The target was nuclear transport factor 2 from Shewanella.

Target sequence: MISEQFGLGVVSSYIEFLNTGNFEGIASLYSKNAIVEDPIGSDKIVGRTAIRDFYRQAVLGVHQVNQLGQVRVANNEIAFPFEVILANDPTLTISVIDTFKLNDEGEIDTMRAFWGPGNVTSL

Starting minibinder sequence: SEERIKRLVADFLRRNGFPGGLTAEDLRSFASQGPAAEDLERLARSFSEFAAEFLSDESVPPEERRAAERIFATYIQLFRWLLAFVRQAQRR

Predicted complex (target, then binder):
């Protein structure tokens, strides 16, 4: 069972790594055979190598990531609301809920990002 | 430098039907009314080729190259998201 404190630490690390462009740090949070679905309904990204490559590209466009509310930790699962402010012109902001399922070693086995077109705003 | 890259992308987008750039309204509109996925796939490939050709030019100053890498990556990701939304809408 994953402690609440450990789960909070995973989210804190994830957000900090996004904000600092540290895609190697993000990849290290994932298990070897992890799966990412971002957004829901897109093709799954499978394996730490492919996930690392995905985040290497993703962090290039990030201006800032802000947590928008409480992190929920239940058993080995995490859900948290956040926004990504993109470094594009015009600036786009995406409001997302991520969910993580962790394995027994505390690594992310599954990440699903809940957002759609209605969650995108322009500044 | 960065302004030049923004203008190059703006010119690309204008030639391809997006005179105001890619906006939140565009993403929402494509989910319900956008072009066929095949047309959007061709556009995304064309942009990726445009980006690769720009970055292959060794005479591009380092500051401008860094801005291009950042800006192009953002738009490549936006095209990927647009494709996902269009494909979901077309399955209905």
């Amino acid at each position: 069972m994953i402690s609440e404190q450990f789960g909070l630490g995973v989210v804190s690390s994830y957000i900090e790594f996004l904000n600092t462009g540290n895609f190697e740090g993000i990849a290290s949070l994932y298990s070897k055979n992890a799966i990412v679905e971002d957004p829901i309904g897109s093709d799954k990204i499978v394996g730490r190598t492919a996930i690392r490559d995905f985040y290497r590209q993703a962090v290039l466009g990030v201006h800032q990531v802000n947590q928008l509310g409480q992190v929920r930790v239940a058993n080995n699962e995490i859900a948290f609301p956040f926004e990504v402010i993109l470094a594009n012109d015009p600036t786009l902001t995406i409001s997302v809920i991520d969910t993580f399922k962790l394995n027994d070693e505390g690594e992310i086995d599954t990440m699903r990002a809940f957002w759609g077109p209605g969650n995108v705003t322009s500044l | 430098s960065e302004e030049r890259i923004k203008r190059l992308v703006a010119d690309f987008l204008r030639r391809n039907g997006f005179p105001g750039g890619l906006t939140a309204e565009d993403l929402r509109s494509f989910a319900s009314q956008g072009p066929a996925a095949e047309d959007l796939e061709r556009l995304a490939r064309s942009f990726s080729e445009f980006a690769a050709e720009f970055l292959s030019d060794e005479s591009v100053p380092p500051e401008e190259r860094r801005a291009a890498e950042r800006i192009f990556a953002t738009y490549i990701q936006l095209f990927r998201w647009l494709l996902a939304f269009v494909r979901q809408a077309q399955r209905r």

All structures and changes in binding described here were predicted by a computational model, and none was observed experimentally.

The first round made the swap L78I in binder helix 4, where Leu78 rested against target Leu92. The variant was predicted to bind better and became the incumbent, the design on which further swaps were made. Ile78 only grazed target Asn88 and Leu92, so closer packing did not explain the gain; its shape may simply have been easier to accommodate.

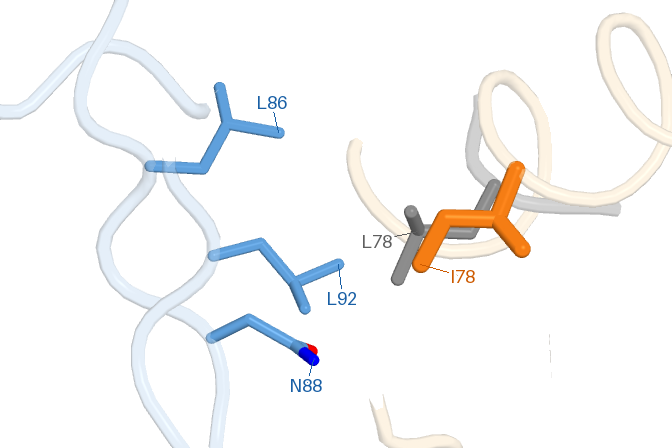
L78I beside target Leu86, Asn88 and Leu92, with the old side chain in gray, the new one in orange and target residues in blue. Dashes in these pictures mark polar contacts in a single prediction; the text counts only contacts that most of the models share.

Next, K6L replaced a lysine in binder helix 1 that lay against target Asp89. The swap was predicted to be harmless, and the incumbent stayed. Leu6 still met Asp89, suggesting that a positive charge opposite this acidic residue contributed little.

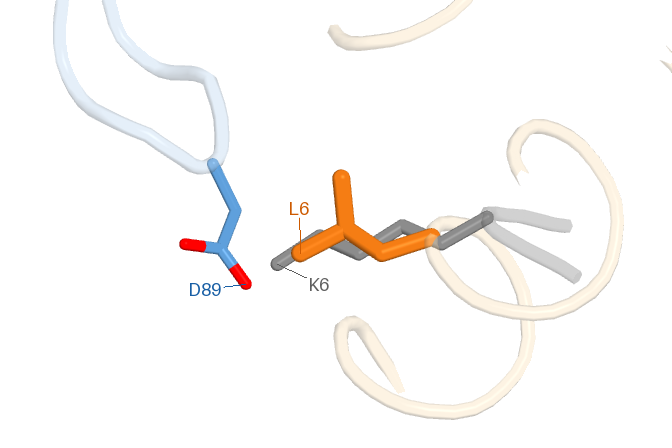
K6L with target Asp89.

Q88L altered a glutamine near the end of binder helix 4 that hydrogen-bonded to the backbone of target Ile40 and touched Gly41. This design was predicted to bind worse and was dropped. Leucine kept the contact with Gly41, but its side chain could not form the hydrogen bond, which probably accounted for the loss.

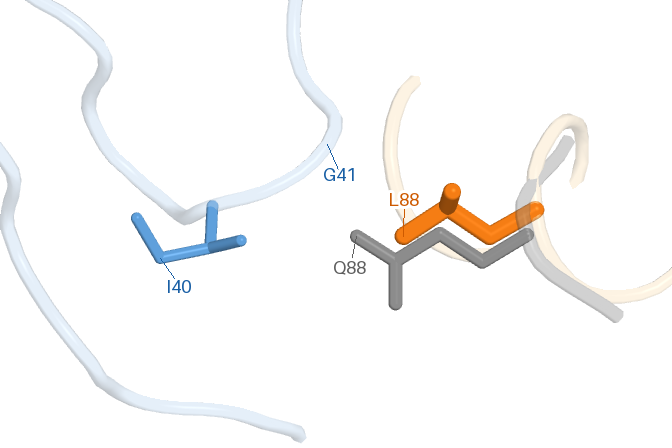
Q88L with target Ile40 and Gly41.

The fourth round, K6P, returned to the binder lysine beside target Asp89. Predicted binding was about the same, and Lys6 was retained. Proline made only a faint contact with Asp89. Since proline also tends to disturb helices, its tolerance suggested that the interface depended little on this position.

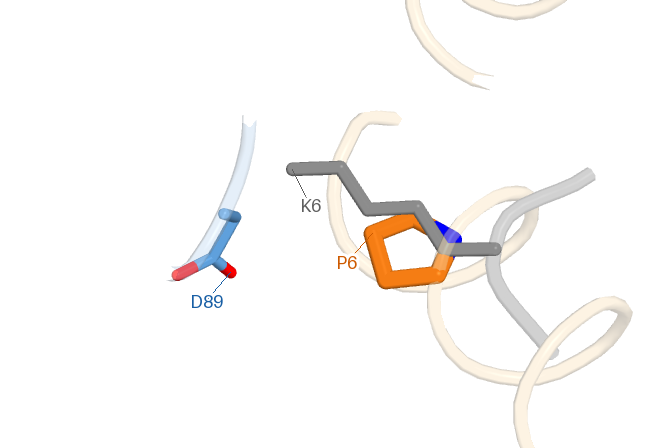
K6P with target Asp89.

In binder helix 2, L27R replaced a leucine that lightly brushed target Leu92, Pro117 and Val120. The swap was predicted to be very harmful and was discarded. Arg27 settled against Leu92, while binder Gln77 and Trp81 gained contacts with target Ala58 and Val120, respectively. However, binder Ala24 lost its packing against target Val120 and Thr121 and its backbone hydrogen bond to Ser122. A long, charged side chain in these nonpolar surroundings may have displaced helix 2.

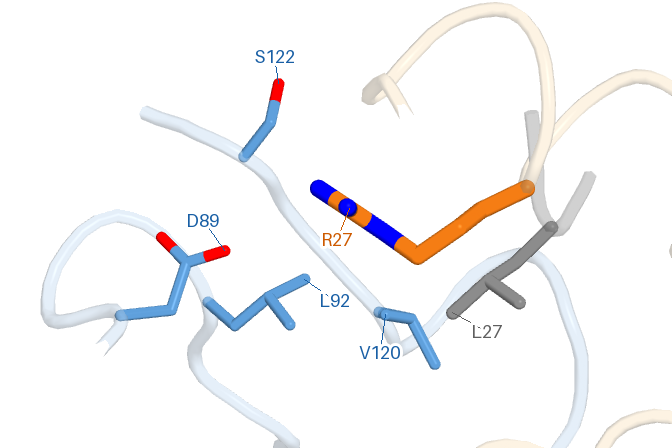
L27R with target Asp89, Leu92, Val120 and Ser122.

Q77L changed a glutamine in binder helix 4 that only just reached target Phe54 and Ala58. It was predicted to be neutral, leaving the incumbent in place. Leu77 sat more firmly on Ala58, and binder Thr74 gained a hydrogen bond to the backbone of target Gly61, but binder Arg70 left target Leu60. These changes may have offset one another.

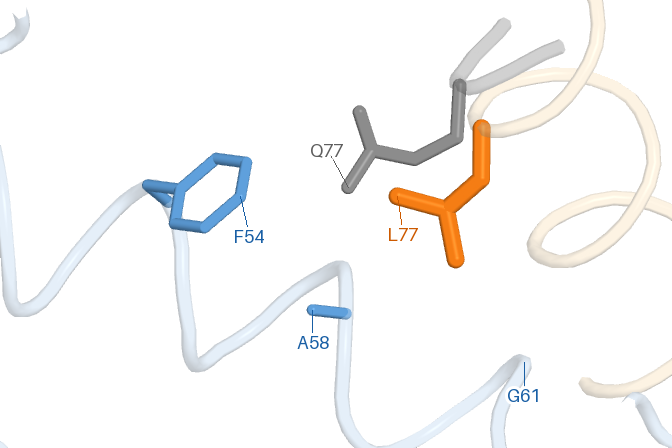
Q77L with target Phe54, Ala58 and Gly61.

The seventh round applied I78Y to the binder isoleucine that skimmed target Asn88 and Leu92. The result was predicted to bind worse, so Ile78 remained. Tyrosine pressed against Leu92, while binder Ala24 lost its backbone hydrogen bond to target Ser122. Both leucine and tyrosine thus made firmer contact here yet fared worse than isoleucine, perhaps because bulk farther from the backbone hindered seating elsewhere.

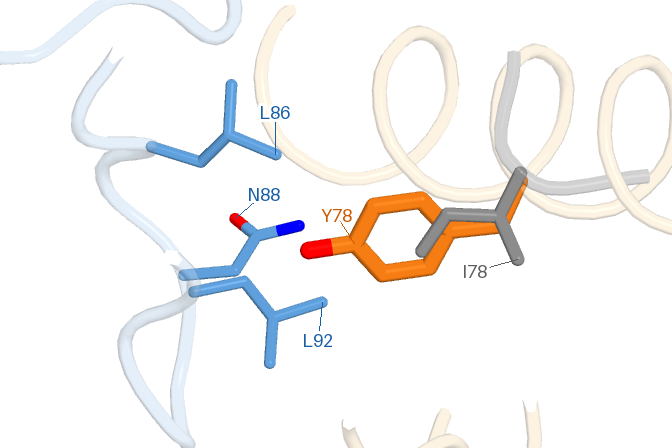
I78Y with target Leu86, Asn88 and Leu92.

Q77N shortened the binder glutamine that lay loosely against target Phe54 and Ala58. No appreciable change in binding was predicted, and the swap was not kept. Asn77 lightly touched target Gln57 and Ala58, so one marginal polar contact had apparently replaced another. The hydrogen bond between binder Ala24 and target Ser122 disappeared here too, indicating that its loss need not be costly.

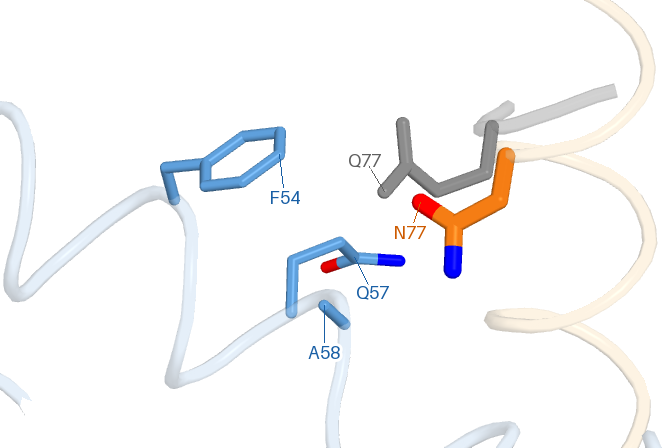
Q77N with target Phe54, Gln57 and Ala58.

F85Q replaced a phenylalanine in binder helix 4 that nestled among target Pro39, Trp115, Gly116 and Pro117. The variant was predicted to bind far worse and was set aside. Gln85 retained only Pro117, and binder Gln88 lost its hydrogen bond to target Ile40 and its contact with Gly41, although binder Thr74 gained target Ala87. A flexible amide was probably a poor substitute for an aromatic face against proline and tryptophan rings.

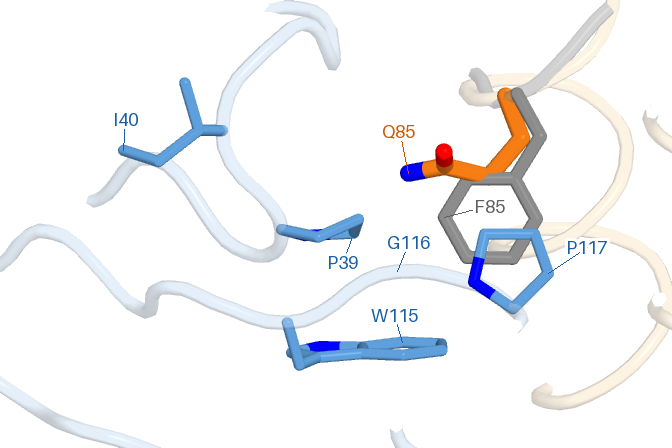
F85Q with target Pro39, Ile40, Trp115, Gly116 and Pro117.

The tenth round made R91K near the binder's C-terminus, where the arginine had no persistent contact with the target. This was predicted to be harmless, and the incumbent stood. Lysine likewise found no lasting partner and preserved the charge, consistent with a position outside the interface.

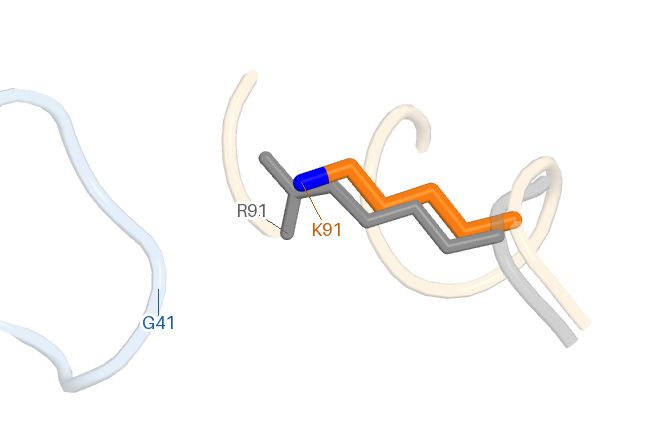
R91K with target Gly41.

F85W revisited the binder phenylalanine that contacted target Pro39, Trp115, Gly116 and Pro117. Predicted to be helpful, it joined L78I in the incumbent. Trp85 lay against Trp115, Gly116 and Pro117, though no longer Pro39. Its broader ring system may have covered that stretch more effectively; together with the glutamine result, this pointed to a preference for a large aromatic side chain.

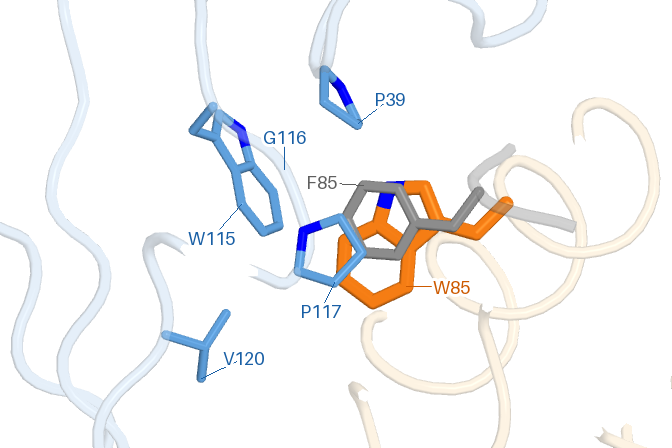
F85W with target Pro39, Trp115, Gly116, Pro117 and Val120.

D26T altered an aspartate in binder helix 2 that had no stable partner on the target. The design was predicted to bind worse and was not carried forward. Thr26 had no such partner either, but binder Gln88 lost its hydrogen bond, which in the incumbent now went to the backbone of target Gly41. Local contacts offered no explanation, though an indirect effect on the binder's fold was possible.

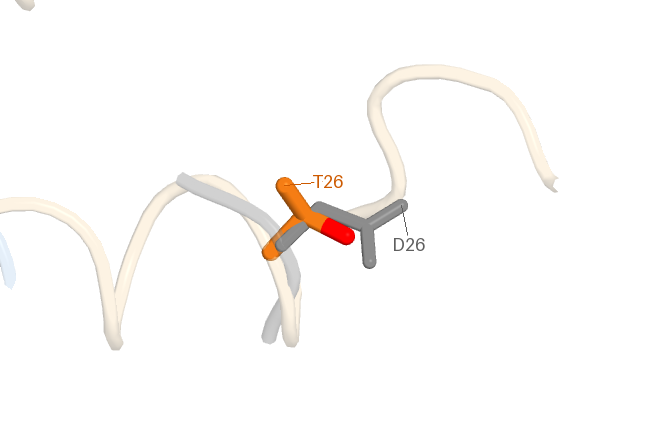
D26T, with no target residue near enough to be drawn.

In the thirteenth round, R80K exchanged an arginine in binder helix 4 that hydrogen-bonded to the backbone of target Asp38. The swap was predicted to be strongly harmful, and Arg80 stayed. Lys80 made no sustained target contact, and binder Ala84 came away from target Ser42. Because the charge was unchanged, the reach and hydrogen-bonding geometry of arginine's guanidinium group were probably what mattered.

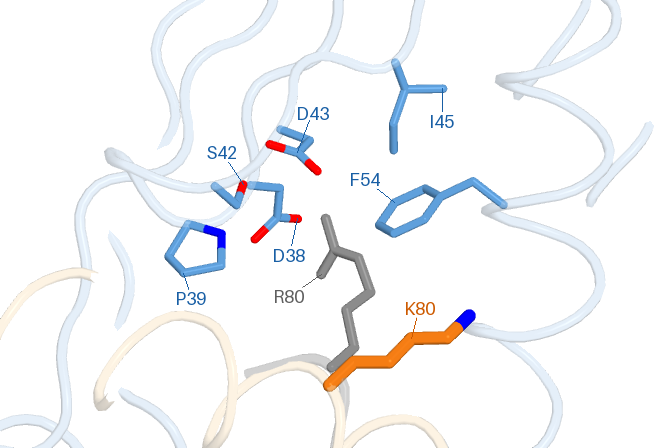
R80K with target Asp38, Pro39, Ser42, Asp43, Ile45 and Phe54.

A73Q lengthened a side chain in binder helix 4 that sat against target Leu60. Worse binding was predicted, so the alanine was kept. Gln73 reached target Gln57 as well as Leu60, and binder Thr74 and Ile78 gained packing against target Leu86 and Leu92, respectively. Farther along, binder Arg80 lost its hydrogen bond to target Asp38, and binder Ala84 lost target Ser42. The added bulk may have tilted the helix away from that loop.

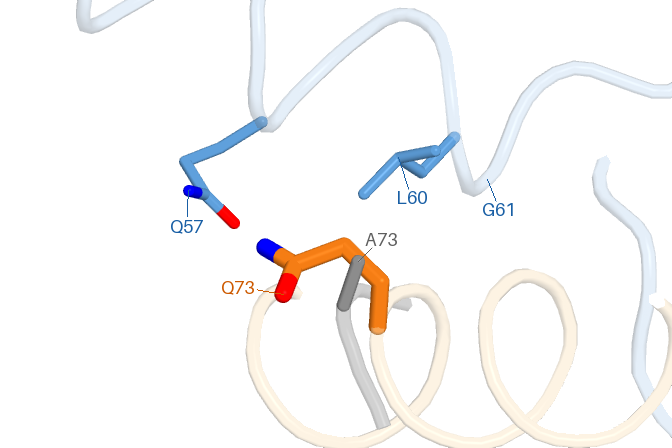
A73Q with target Gln57, Leu60 and Gly61.

Q77F put an aromatic ring in place of the binder glutamine that grazed target Phe54 and Ala58. This variant was predicted to bind better and became the incumbent, retaining Ile78 and Trp85. Phe77 packed against Phe54, Gln57 and Ala58 on the target helix. Its broad nonpolar ring probably filled a space that glutamine, asparagine and leucine had only partly occupied.

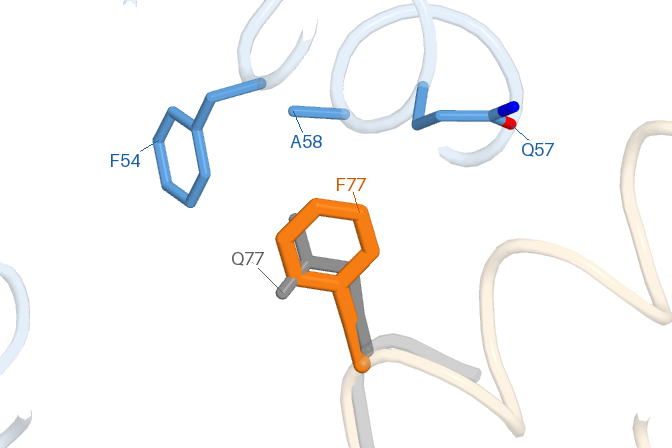
Q77F with target Phe54, Gln57 and Ala58.

The sixteenth round, T74A, trimmed a threonine in binder helix 4 that leaned on target Asn88. It was predicted to be harmful and was rejected. Ala74 touched target Gly61 and Asn88, and binder Ile78 gained target Leu86, but binder Thr23 and Arg70 separated from target Pro90 and Leu60, respectively. Threonine's bulk may have maintained a spacing that suited those outlying contacts.

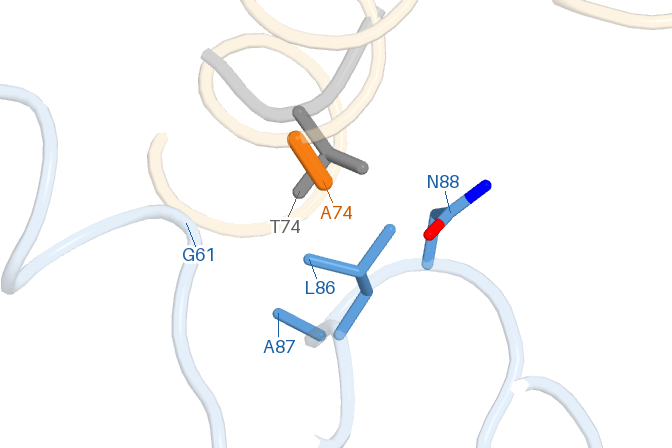
T74A with target Gly61, Leu86, Ala87 and Asn88.

L8A replaced a leucine in binder helix 1 that did not consistently touch the target. The design was predicted to bind far worse, and the incumbent was unchanged. Ala8 also stayed off the target, while Thr23, in a binder loop, lost target Pro90. That loss alone hardly explained so large an effect; Leu8 may have supported the packing between the binder's own helices.

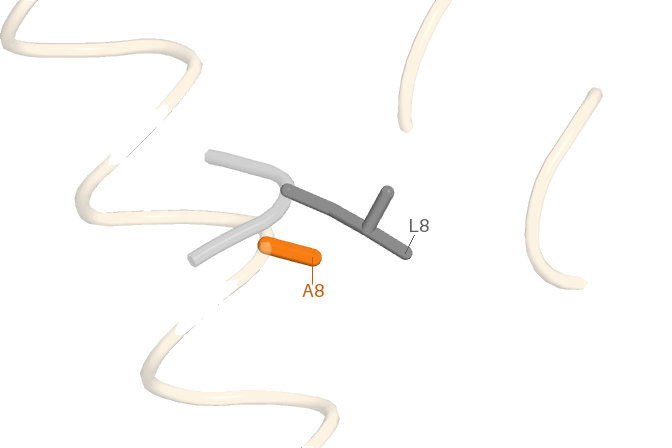
L8A, with no target residue close enough to show.

F77Y added a hydroxyl to the binder ring lying against target Phe54, Gln57 and Ala58. The swap was predicted to be harmful, and Phe77 was retained. Tyr77 kept the same packing partners and added hydrogen bonds to the backbones of Phe54 and Ala58. Those bonds may not have repaid the cost of removing the hydroxyl from water and fitting it against the target helix.

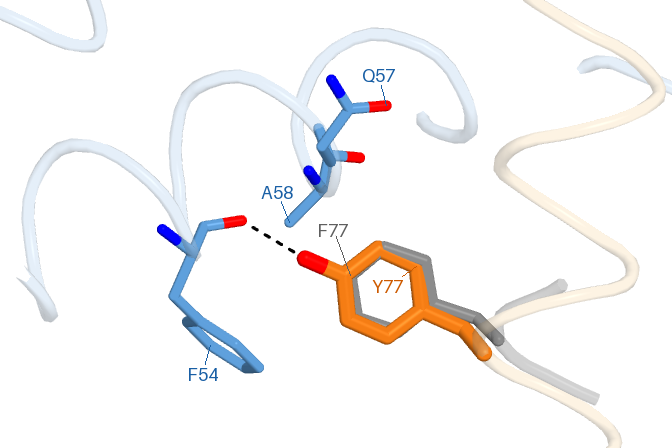
F77Y with target Phe54, Gln57 and Ala58.

The best design overall combined L78I, F85W and Q77F. It was predicted to bind far better than the starting minibinder, and its interface was modelled with confidence.

Final sequence: SEERIKRLVADFLRRNGFPGGLTAEDLRSFASQGPAAEDLERLARSFSEFAAEFLSDESVPPEERRAAERIFATYIFIFRWLLAWVRQAQRR

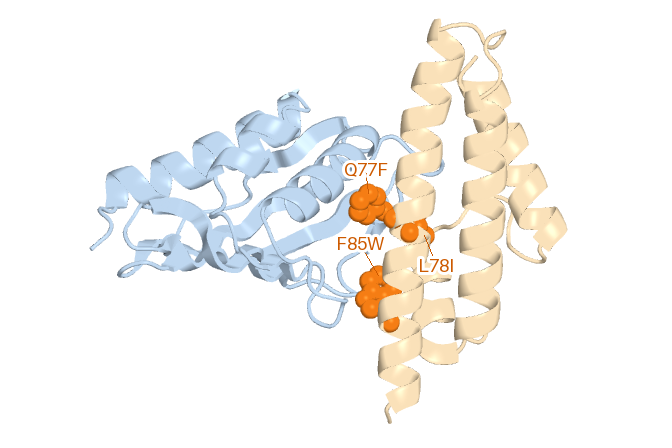
The whole final complex, with the target in pale blue, the binder in pale orange and the side chains changed by Q77F, L78I and F85W as orange spheres.

For this target, the predictions favored a binder whose helix 4 presented well-fitted nonpolar side chains: phenylalanine at 77 against target Phe54, Gln57 and Ala58, isoleucine at 78 near target Leu92, and tryptophan at 85 across target Trp115 to Pro117. They also favored hydrogen bonds from binder Arg80 and Gln88 to the target backbone between Asp38 and Gly41, with a small alanine at binder position 73 and threonine at 74. Binder Trp81 lay against target Leu86, Ile94 and Trp115, and binder Ala24, Arg28 and Ala31 engaged the target stretch from Pro117 to Ser122, although no swap tested these positions.

The predictions argued against arginine at binder position 27, glutamine at 73 or 85, alanine at 74, tyrosine at 77 or 78, lysine at 80 and leucine at 88. Binder positions 6 and 91 tolerated the swaps tried, whereas Leu8 and Asp26 were better retained despite lying outside the interface. Added contacts did not by themselves improve predicted binding, and the favored swaps were those that changed the local fit while leaving the rest of the interface intact.